# Design review: a nanobody against a plant leucine-rich repeat domain

A phenylalanine on one of the target's helices lies at the heart of this site, ringed by the nanobody's loops and framework. The target is a leucine-rich repeat domain superfamily sequence from Pentapetalae, possibly one domain of a larger protein. All structures and binding outcomes here are computed, and none has been measured.

Target sequence: MLKLRWTNLSGLVPLFLSQLTNLNFLDLSFNNLTGSITLELAKLTKLGALHLDRNKLIGTIPESFGAFIENDPDLYLSHNRLTGDIPKSLGYIKFTVIDFSRNQLTGDFSMFFWDK

Starting nanobody: QVQLVESGGGLVQAGDSLRLSCAASGRTSSISIMGWFRQAPGKERERVASITISDGSTDYADSVKGRFTISRDNAKRTLYLQMNTLKPEDTAVYYCAAATSDLVMYWGQGTQVTVSS

In silico complex, binder last:
Amino acid sequence: MLKLRWTNLSGLVPLFLSQLTNLNFLDLSFNNLTGSITLELAKLTKLGALHLDRNKLIGTIPESFGAFIENDPDLYLSHNRLTGDIPKSLGYIKFTVIDFSRNQLTGDFSMFFWDK
Amino acid sequence: QVQLVESGGGLVQAGDSLRLSCAASGRTSSISIMGWFRQAPGKERERVASITISDGSTDYADSVKGRFTISRDNAKRTLYLQMNTLKPEDTAVYYCAAATSDLVMYWGQGTQVTVSS
């Protein structure tokens, strides 16, 4: 596990984190991270939880997050500046909790409950 | 925060009925949709039934239409799934899920339903 909550991190989410493929927990919440969520974080398929909440992240939630099906991780992305639609690929994953609140996302989770 | 707890699963024979319950507790006022999902061993999770809280509208997977009925009791904050005419193909872990209008989604721990022939 790697916890860097409240450590005054700034700049982009570090790319080297995607190489730590045995991580089961990653917490970068409550920092000043900016820029997009890197697609490569989806390589962390053994995560049980990912905390990126309370940063200044922008851009979309990557469709590649559909790769998290192995361990059903909780996703905490709240209180950022994320935009765009919720990825359809997340409908194949059983999360215990997803929290995307307090962003600029469009749509909602109803699409996971209906056959469109 | 919301907590979802399923109950009512068990072992039954083909043709039997079961009623699943999902008790919701915590900050439930923002829940906008609830539903039941199921996952059999080695298979992908599939949607079973859903109910939209604001208008009570329902949706069902084709495989359960006419046999299963989703309903809820607002006063008890409980979601139900009445499962009639059960088949061995209905054997799965059944999960309750809820989504809020502010983009939070919760899942229960699941309850096992086993239908023997």
């Amino acid at each position: 596990m790697l916890k860097l909550r409240w450590t005054n991190l700034s700049g982009l989410v570090p790319l080297f984190l995607s190489q730590l493929t045995n991580l089961n927990f990653l917490d970068l919440s409550f920092n000043n991270l900016t820029g997009s969520i890197t697609l490569e974080l989806a390589k962390l398929t053994k995560l049980g939880a990912l905390h990126l909440d309370r940063n200044k992240l922008i851009g979309t939630i990557p469709e590649s997050f559909g790769a998290f099906i192995e361990n059903d991780p909780d996703l905490y992305l709240s209180h950022n500046r994320l935009t765009g639609d919720i990825p359809k690929s997340l409908g194949y994953i059983k999360f215990t909790v997803i929290d995307f609140s307090r962003n600029q996302l469009t749509g909602d989770f109803s699409m996971f409950f209906w056959d469109k | 925060q919301v907590q979802l707890v399923e109950s009512g699963g068990g072992l039954v024979q083909a043709g039997d009925s079961l009623r699943l319950s999902c008790a919701a507790s915590g900050r439930t006022s923002s829940i906008s949709i609830m539903g039941w999902f199921r996952q059999a061993p080695g298979k992908e999770r599939e949607r079973v039934a859903s109910i939209t809280i604001s208008d009570g509208s329902t949706d069902y997977a084709d495989s359960v239409k006419g046999r299963f009925t989703i309903s809820r009791d607002n006063a008890k904050r409980t979601l139900y799934l009445q499962m009639n005419t059960l088949k061995p193909e209905d054997t799965a872990v059944y999960y309750c899920a809820a989504a809020t209008s502010d983009l939070v989604m919760y899942w229960g721990q699941g309850t096992q339903v086993t239908v023997s022939s």

Numbering is sequential along each chain and follows no antibody scheme. The phenylalanine is target Phe113. Beside it, the nanobody's CDR3 and the framework just beyond form backbone hydrogen bonds with target Thr96, Ile98 and Phe100.

Each round mutates the incumbent, the best design so far. Mutated residues belong to the binder, and the residues they touch belong to the target.

## Round 1: glycine 35 to alanine, leucine 103 to isoleucine

Gly35 in CDR1 grazes Phe113. Leu103 in CDR3 rests against target Ile86, Phe100, Leu105 and Asp108. The predicted effect on binding, judged against the incumbent, is a large reduction. No reliable pose emerges. Position 35 may lack room for even a methyl group, though either mutation could be responsible.

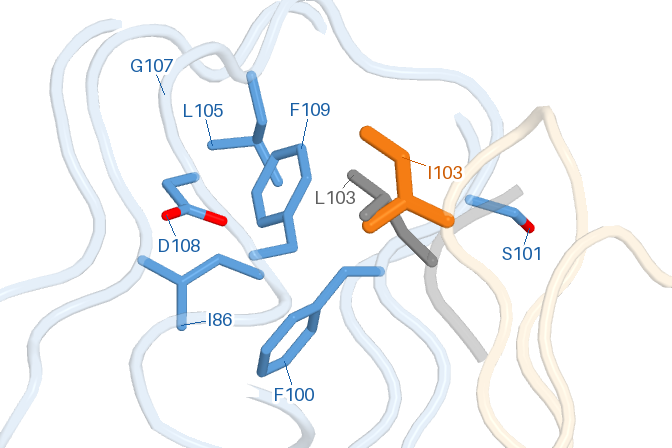
Leucine 103 (gray) to isoleucine (orange), with target residues in blue, including Ile86, Phe100 and Phe109. In every panel, a dashed line is a polar contact in that particular model; the text goes by what most predictions agree on, which may be fewer bonds.

## Round 2: alanine 97 to glycine, valine 104 to threonine

In CDR3, Ala97 touches Phe113 and Val104 lies against Asp99. The pair gives a much worse predicted binder. The complex cannot be modelled with confidence, so no contacts explain the loss.

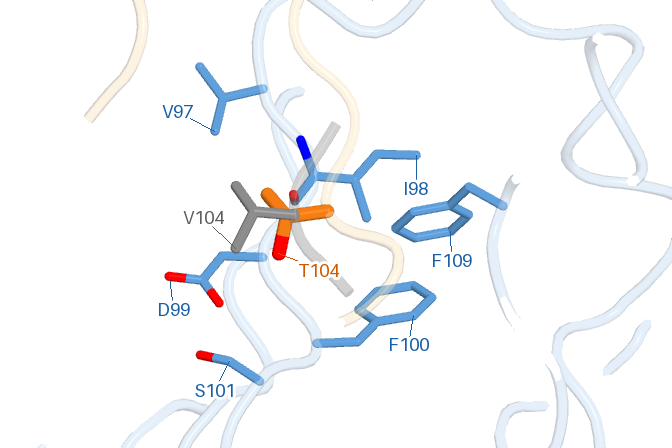
Valine 104 to threonine, laid onto the earlier pose near target Val97, Asp99 and Ser101.

## Round 3: serine 50 to alanine, methionine 105 to leucine

Ser50 in CDR2 touches Phe113 and hydrogen-bonds to its backbone. Met105 in CDR3 pairs with the Ile98 backbone and meets Phe109, Phe112 and Phe113. With both changed, binding is expected to increase, and this variant becomes the incumbent.

Ala50 gives up the hydrogen bond but adds contact with Trp114. Binder Leu105 keeps methionine's contacts and also packs against Ile98. This aromatic patch probably suits a small nonpolar group, a less flexible aliphatic chain, or both.

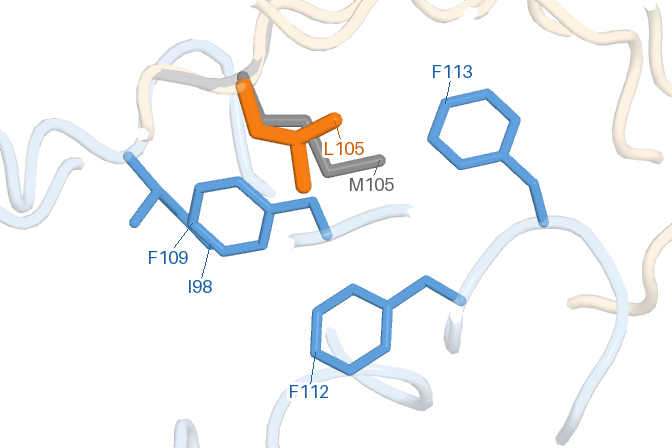
Methionine 105 to leucine among target Ile98, Phe109, Phe112 and Phe113.

## Round 4: isoleucine 33 to valine, leucine 103 to phenylalanine, valine 104 to threonine

Ile33 in CDR1 covers Ser110, Phe113 and Trp114. Leu103 now touches target Phe100, Leu105 and Asp108, and Val104 touches Asp99. Modelled binding is weaker than the incumbent's.

Phe103 spreads across more of the target loop and Thr104 hydrogen-bonds to Asp99, while Val33 retains only Phe113. The added contacts may fail to repay looser packing on the helix.

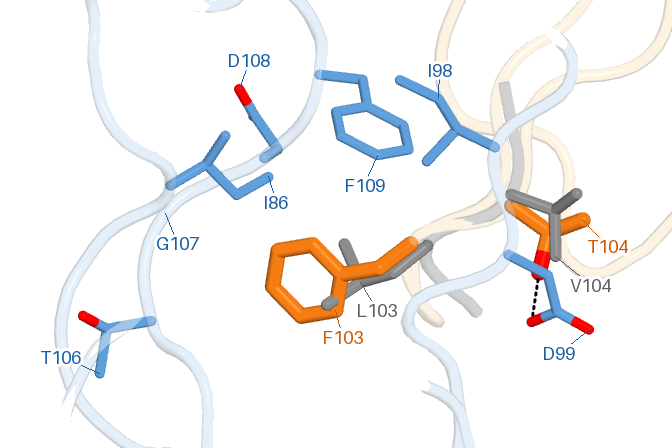
Leucine 103 to phenylalanine and valine 104 to threonine, with target Ile86, Asp99 and Phe109.

## Round 5: aspartate 59 to asparagine, alanine 97 to serine

Asp59 in CDR2 leans on Trp114, and Ala97 on Phe113. These mutations are predicted to leave the binder about equally potent, and the incumbent stays. Both new residues keep the same partners, which suggests that similarly sized polar replacements are tolerated here.

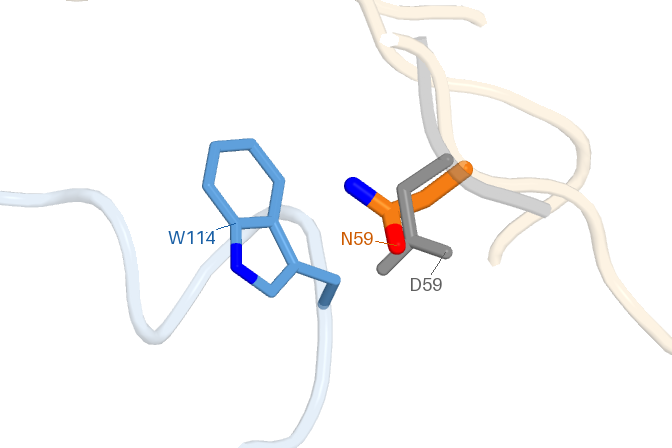
Aspartate 59 to asparagine beside target Trp114.

## Round 6: isoleucine 33 to leucine, alanine 99 to proline, leucine 103 to tyrosine

Ile33 sits on the helix around Phe113, Ala99 in CDR3 touches Phe109 and Phe113, and Leu103 lies by Phe100. The modelled interface after these mutations is plausibly less stable.

Tyr103 hydrogen-bonds to the backbones of Thr106 and Gly107, but the pose shifts. Binder Leu33, Pro99 and Arg47 all lose Phe113, which probably costs more than the new bonds return.

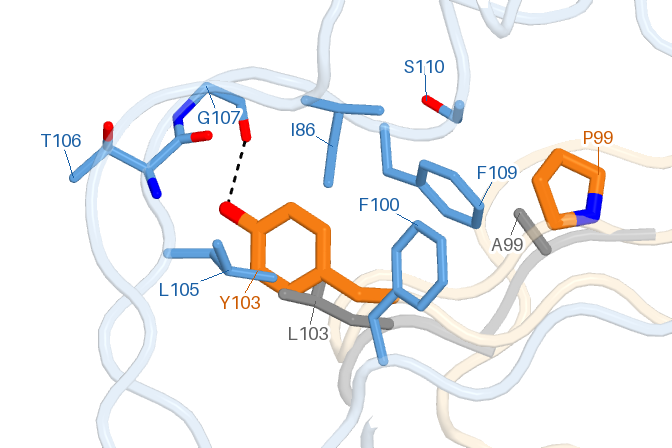
Leucine 103 to tyrosine and alanine 99 to proline, with target Thr106, Gly107, Phe109 and Ser110.

## Round 7: isoleucine 33 to threonine, alanine 98 to isoleucine

Ile33 contacts Ser110, Phe113 and Trp114, whereas Ala98 in CDR3 only skims Phe113. The computed effect on binding is a reduction. Thr33 loses Ser110 and brings a hydroxyl to an aromatic surface, while binder Ile98 adds bulk without gaining contact. Either could account for the decline.

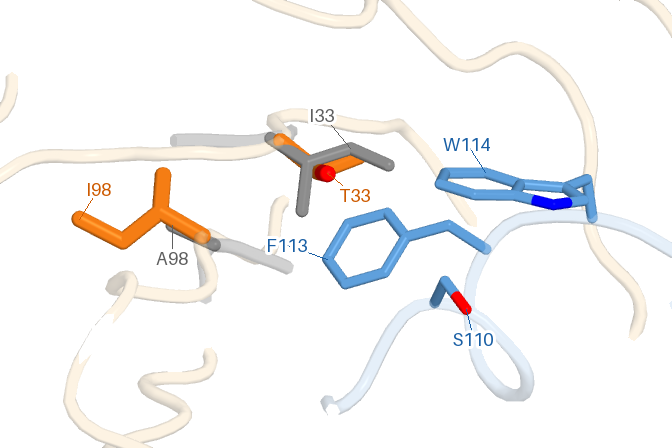
Isoleucine 33 to threonine and alanine 98 to isoleucine, with target Ser110, Phe113 and Trp114.

## Round 8: glycine 35 to asparagine, leucine 103 to tyrosine, leucine 105 to valine

Gly35 hardly reaches Phe113, Leu103 adjoins Phe100, and binder Leu105 sits among Ile98, Phe109, Phe112 and Phe113. The prediction is a far worse binder.

Asn35 now presses on Phe113, Tyr103 again bonds to the loop backbone, and Val105 loses Phe112. The pose shifts, possibly through crowding at 35 or 103 combined with underfilling at 105.

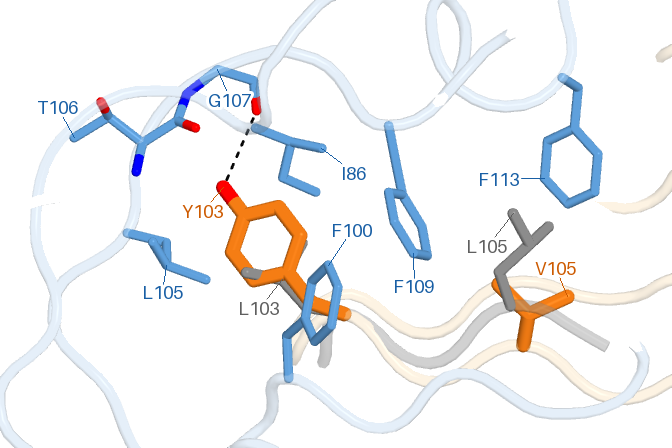
Leucine 103 to tyrosine and leucine 105 to valine, with target Phe100, Phe109 and Phe113.

## Round 9: aspartate 102 to glycine, leucine 103 to methionine, leucine 105 to phenylalanine

Asp102 in CDR3 brushes target Ser101, while the two leucines pack against and pair with Phe100 and Ile98. Binding is expected to decrease relative to the incumbent.

Both backbone bonds survive and Met103 adds Ile86 and Gly107, but Phe105 no longer packs against Ile98. A poorly fitting ring or a loop loosened by glycine may be the cause.

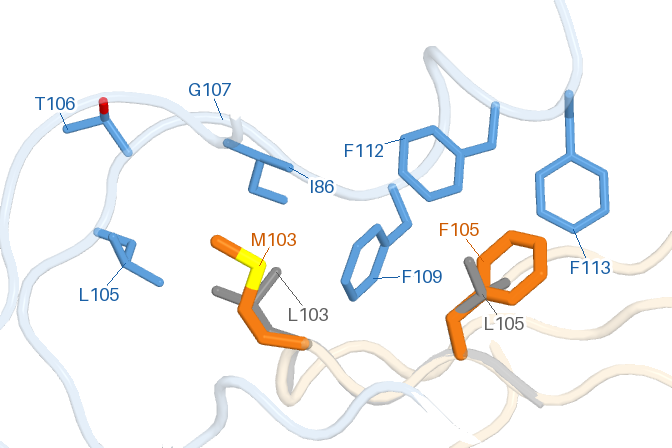
Leucine 103 to methionine and leucine 105 to phenylalanine, with target Ile86, Phe109, Phe112 and Phe113.

## Round 10: glycine 35 to serine, threonine 52 to isoleucine, valine 104 to alanine

Gly35 has marginal contact with Phe113, as Thr52 in CDR2 does with Trp114, and Val104 rests on Asp99. This variant's predicted binding is far weaker than the incumbent's.

All three new residues pack against those partners, yet binder Ile33 loses Trp114 and binder Trp107 loses its backbone bond to Thr96. A side chain at 35 may disturb how the helix seats.

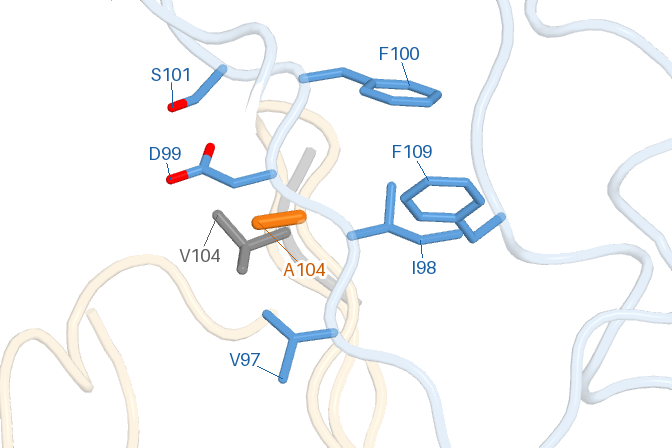
Valine 104 to alanine near target Val97, Asp99 and Ser101.

## Round 11: aspartate 59 to glutamate, leucine 103 to proline

Asp59 touches Trp114, and Leu103 meets target Phe100, Leu105 and Asp108. The mutations are predicted to leave binding about as potent, and neither is kept.

Glu59 stays on Trp114. Pro103 trades target Leu105 for Ile86 and Phe109 and preserves the bond to Phe100, presumably through its carbonyl, since proline has no amide hydrogen.

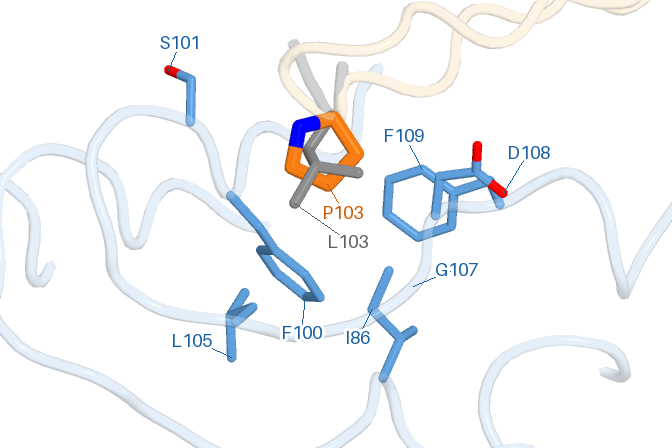
Leucine 103 to proline among target Ile86, Phe100, Asp108 and Phe109.

## Round 12: isoleucine 33 to leucine, glycine 35 to aspartate, tyrosine 106 to phenylalanine

Ile33 packs against the helix, Gly35 lies at the edge of Phe113, and Tyr106 in CDR3 rests on Val97. The computed interface is plausibly far less stable. There is no dependable pose to inspect, but burying a carboxylate beside Phe113 would probably be costly.

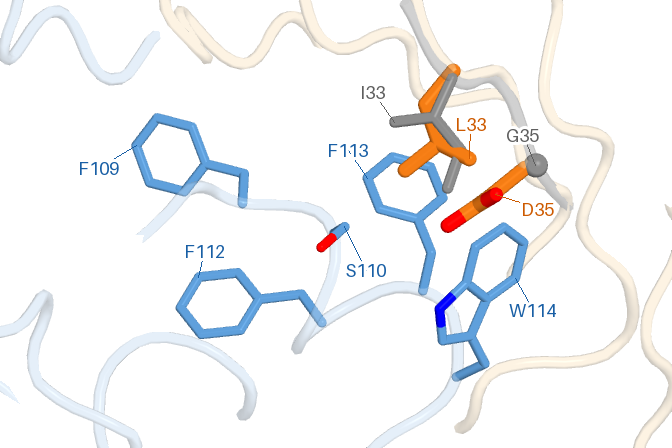
Isoleucine 33 to leucine and glycine 35 to aspartate, laid onto the earlier pose near target Ser110, Phe113 and Trp114.

## Round 13: isoleucine 33 to valine, leucine 103 to valine, valine 104 to isoleucine

Ile33 spans Ser110, Phe113 and Trp114, Leu103 touches target Phe100, Leu105 and Asp108, and Val104 meets only Asp99. The predicted effect on binding is an improvement, and all three mutations are carried forward.

Val33 keeps all its helix partners this time. Val103 exchanges target Leu105 for Ile86 and Phe109 with its backbone bond intact, and Ile104 extends to target Ser101. Beta-branched residues favor an extended backbone and may steady this pairing, though no single mutation can take the credit.

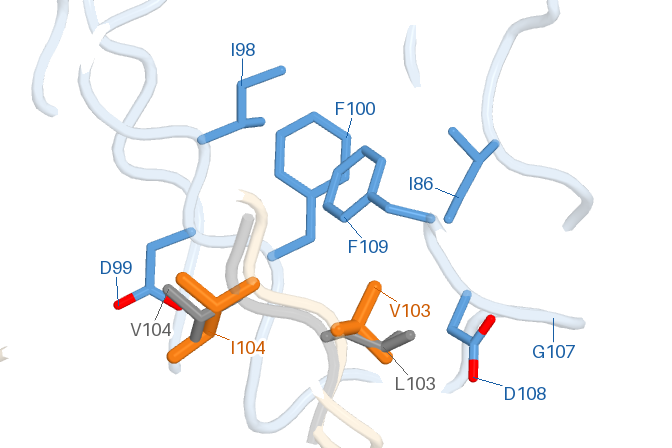
Leucine 103 to valine and valine 104 to isoleucine, with target Ile86, Asp99, Phe100 and Phe109.

## Round 14: glycine 35 to arginine, leucine 105 to phenylalanine, tyrosine 106 to tryptophan

Gly35 grazes Phe113, binder Leu105 contacts Ile98, Phe109 and Phe113, and Tyr106 touches Val97. Together the mutations make a much worse predicted binder. The pose is uncertain, and three enlargements at once may overfill the interface.

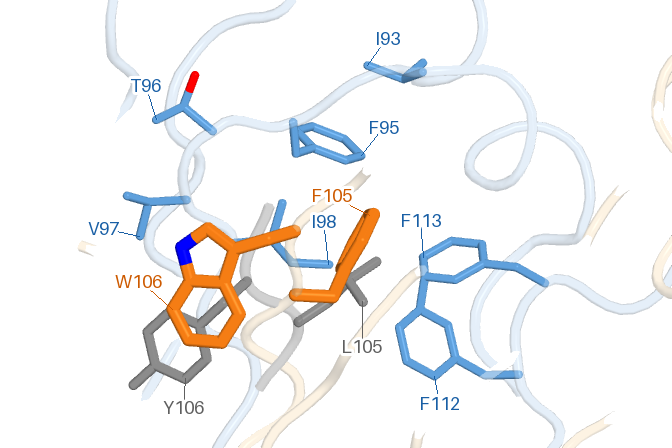
Leucine 105 to phenylalanine and tyrosine 106 to tryptophan, with target Val97, Ile98, Phe112 and Phe113.

## Round 15: alanine 50 to tyrosine, alanine 97 to glycine, aspartate 102 to serine

Ala50 fits against Phe113 and Trp114, Ala97 touches Phe113, and Asp102 skims target Ser101. Binding is expected to fall sharply relative to the incumbent. No trustworthy pose results. A tyrosine in the space of a methyl group is a likely obstacle, though it is not tested alone.

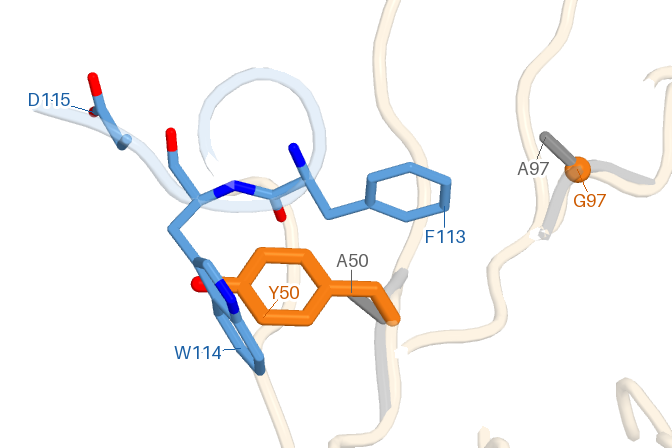
Alanine 50 to tyrosine and alanine 97 to glycine, laid onto the earlier pose by target Phe113, Trp114 and Asp115.

## Round 16: serine 101 to valine, isoleucine 104 to phenylalanine

Binder Ser101 in CDR3 scarcely reaches Asp108, and Ile104 lies over target Asp99 and Ser101. Modelled binding is much weaker than the incumbent's.

Val101 stays peripheral and Phe104 retains only Asp99. Binder Tyr106 loses Val97, and binder Trp107 loses its backbone bond to Thr96, suggesting that the ring may unsettle the strand pairing.

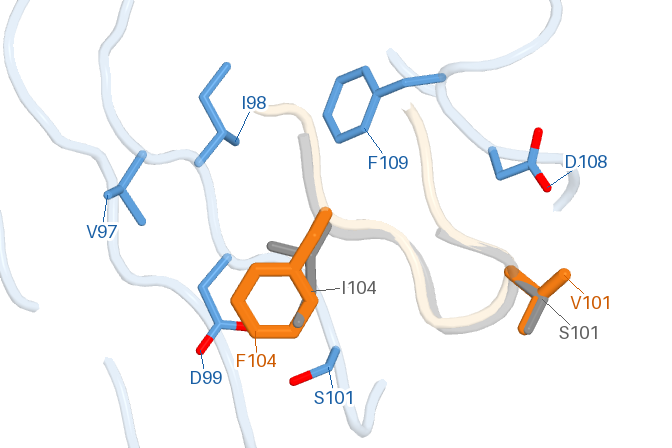
Isoleucine 104 to phenylalanine and serine 101 to valine, with target Asp99, Ser101 and Asp108.

## Round 17: threonine 52 to serine, serine 101 to threonine

Thr52 now packs against Trp114, while binder Ser101 remains on the fringe of Asp108. These mutations are predicted to make the binder more potent, and both join the incumbent. Ser52 and Thr101 keep the same partners, so the contacts do not explain the gain.

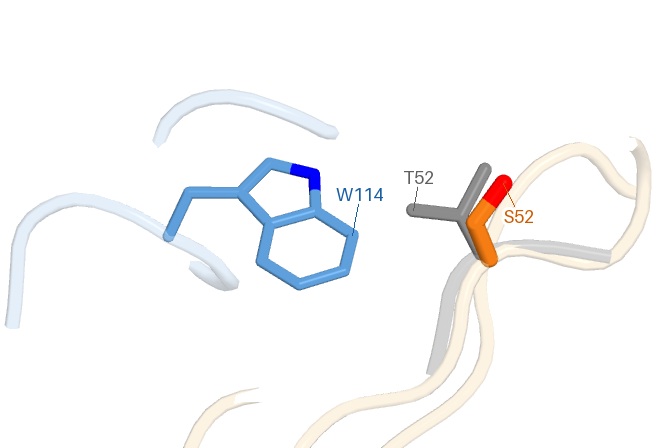
Threonine 52 to serine beside target Trp114.

## Round 18: valine 33 to methionine, alanine 98 to tyrosine

Val33 covers Ser110, Phe113 and Trp114, and Ala98 only brushes Phe113. The modelled interface is plausibly much less stable.

Met33 keeps those contacts and Tyr98 gains none, while binder Val103 loses Ile86 and binder Trp107 stops packing against Thr96. Bulk at 98 may distort the base of CDR3, which would also fit round 7.

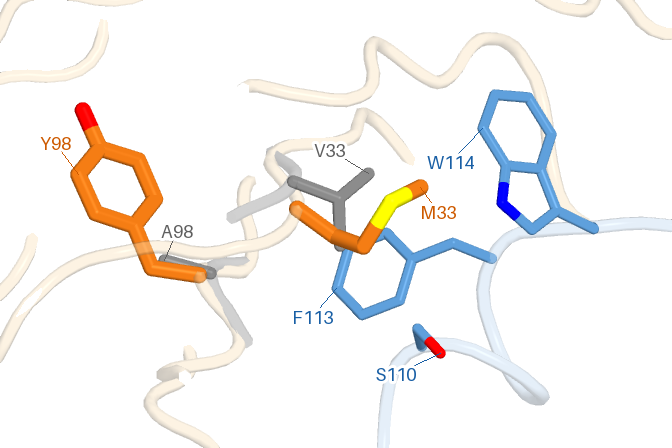
Valine 33 to methionine and alanine 98 to tyrosine, with target Ser110, Phe113 and Trp114.

## Round 19: alanine 97 to glycine, tyrosine 106 to serine

Ala97 touches Phe113, and Tyr106 rests on target Val97. The predicted effect on binding is roughly neutral, so the incumbent stands.

Gly97 only grazes Phe113, Ser106 has no lasting contact, and binder Trp107 loses its backbone bond to Thr96. Binder Phe37, Gln39 and Arg45 gain contact with target Phe95, which may compensate.

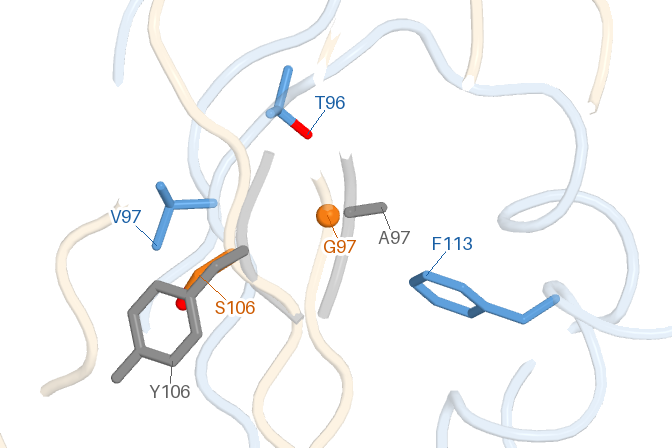
Tyrosine 106 to serine and alanine 97 to glycine, with target Thr96, Val97 and Phe113.

## The resulting design and what the target wants

The best design comes from round 17 and carries the mutations of rounds 3, 13 and 17. Its modelled interface is confident, and its predicted binding is far better than the starting nanobody's.

Final sequence: QVQLVESGGGLVQAGDSLRLSCAASGRTSSISVMGWFRQAPGKERERVAAISISDGSTDYADSVKGRFTISRDNAKRTLYLQMNTLKPEDTAVYYCAAATTDVILYWGQGTQVTVSS

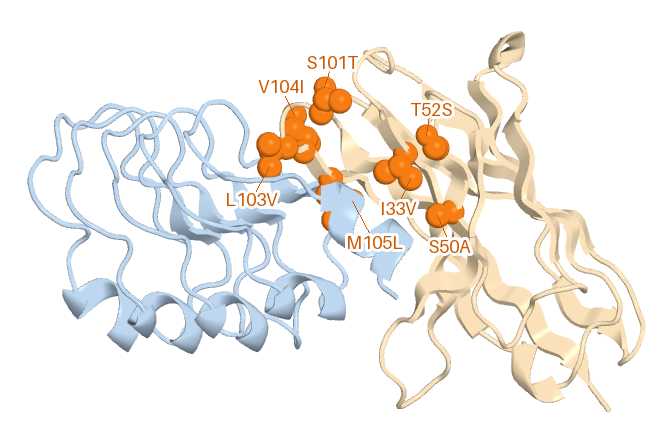
The final complex, with the target pale blue, the binder pale orange and side chains that differ from the start as orange spheres.

The predictions favor a close, mostly nonpolar cradle for target Phe113 and Trp114. Binder Val33, Ala50, Ser52, Ala97 and Ala99 line it with small side chains, alongside Phe37, Asp59 and Arg47, which hydrogen-bonds to the Phe113 backbone.

They also favor backbone pairing from binder 103, 105 and 107 to target Phe100, Ile98 and Thr96. The preferred side chains there are compact aliphatics, Val103, Ile104 and Leu105, with framework Trp107 beyond them and binder Arg45 bonding to the target Ile93 backbone. Binder positions 59, 97 and 106 accept some change in certain combinations.

The predictions argue most consistently against replacing binder Gly35, since every variant that does so fares far worse. They also disfavor designs with bulk at 50 or 98, or aromatic rings at 103 to 105. These preferences are inferred from mutations made in groups, but they agree in favoring a close fit over larger side chains that merely touch more of the target.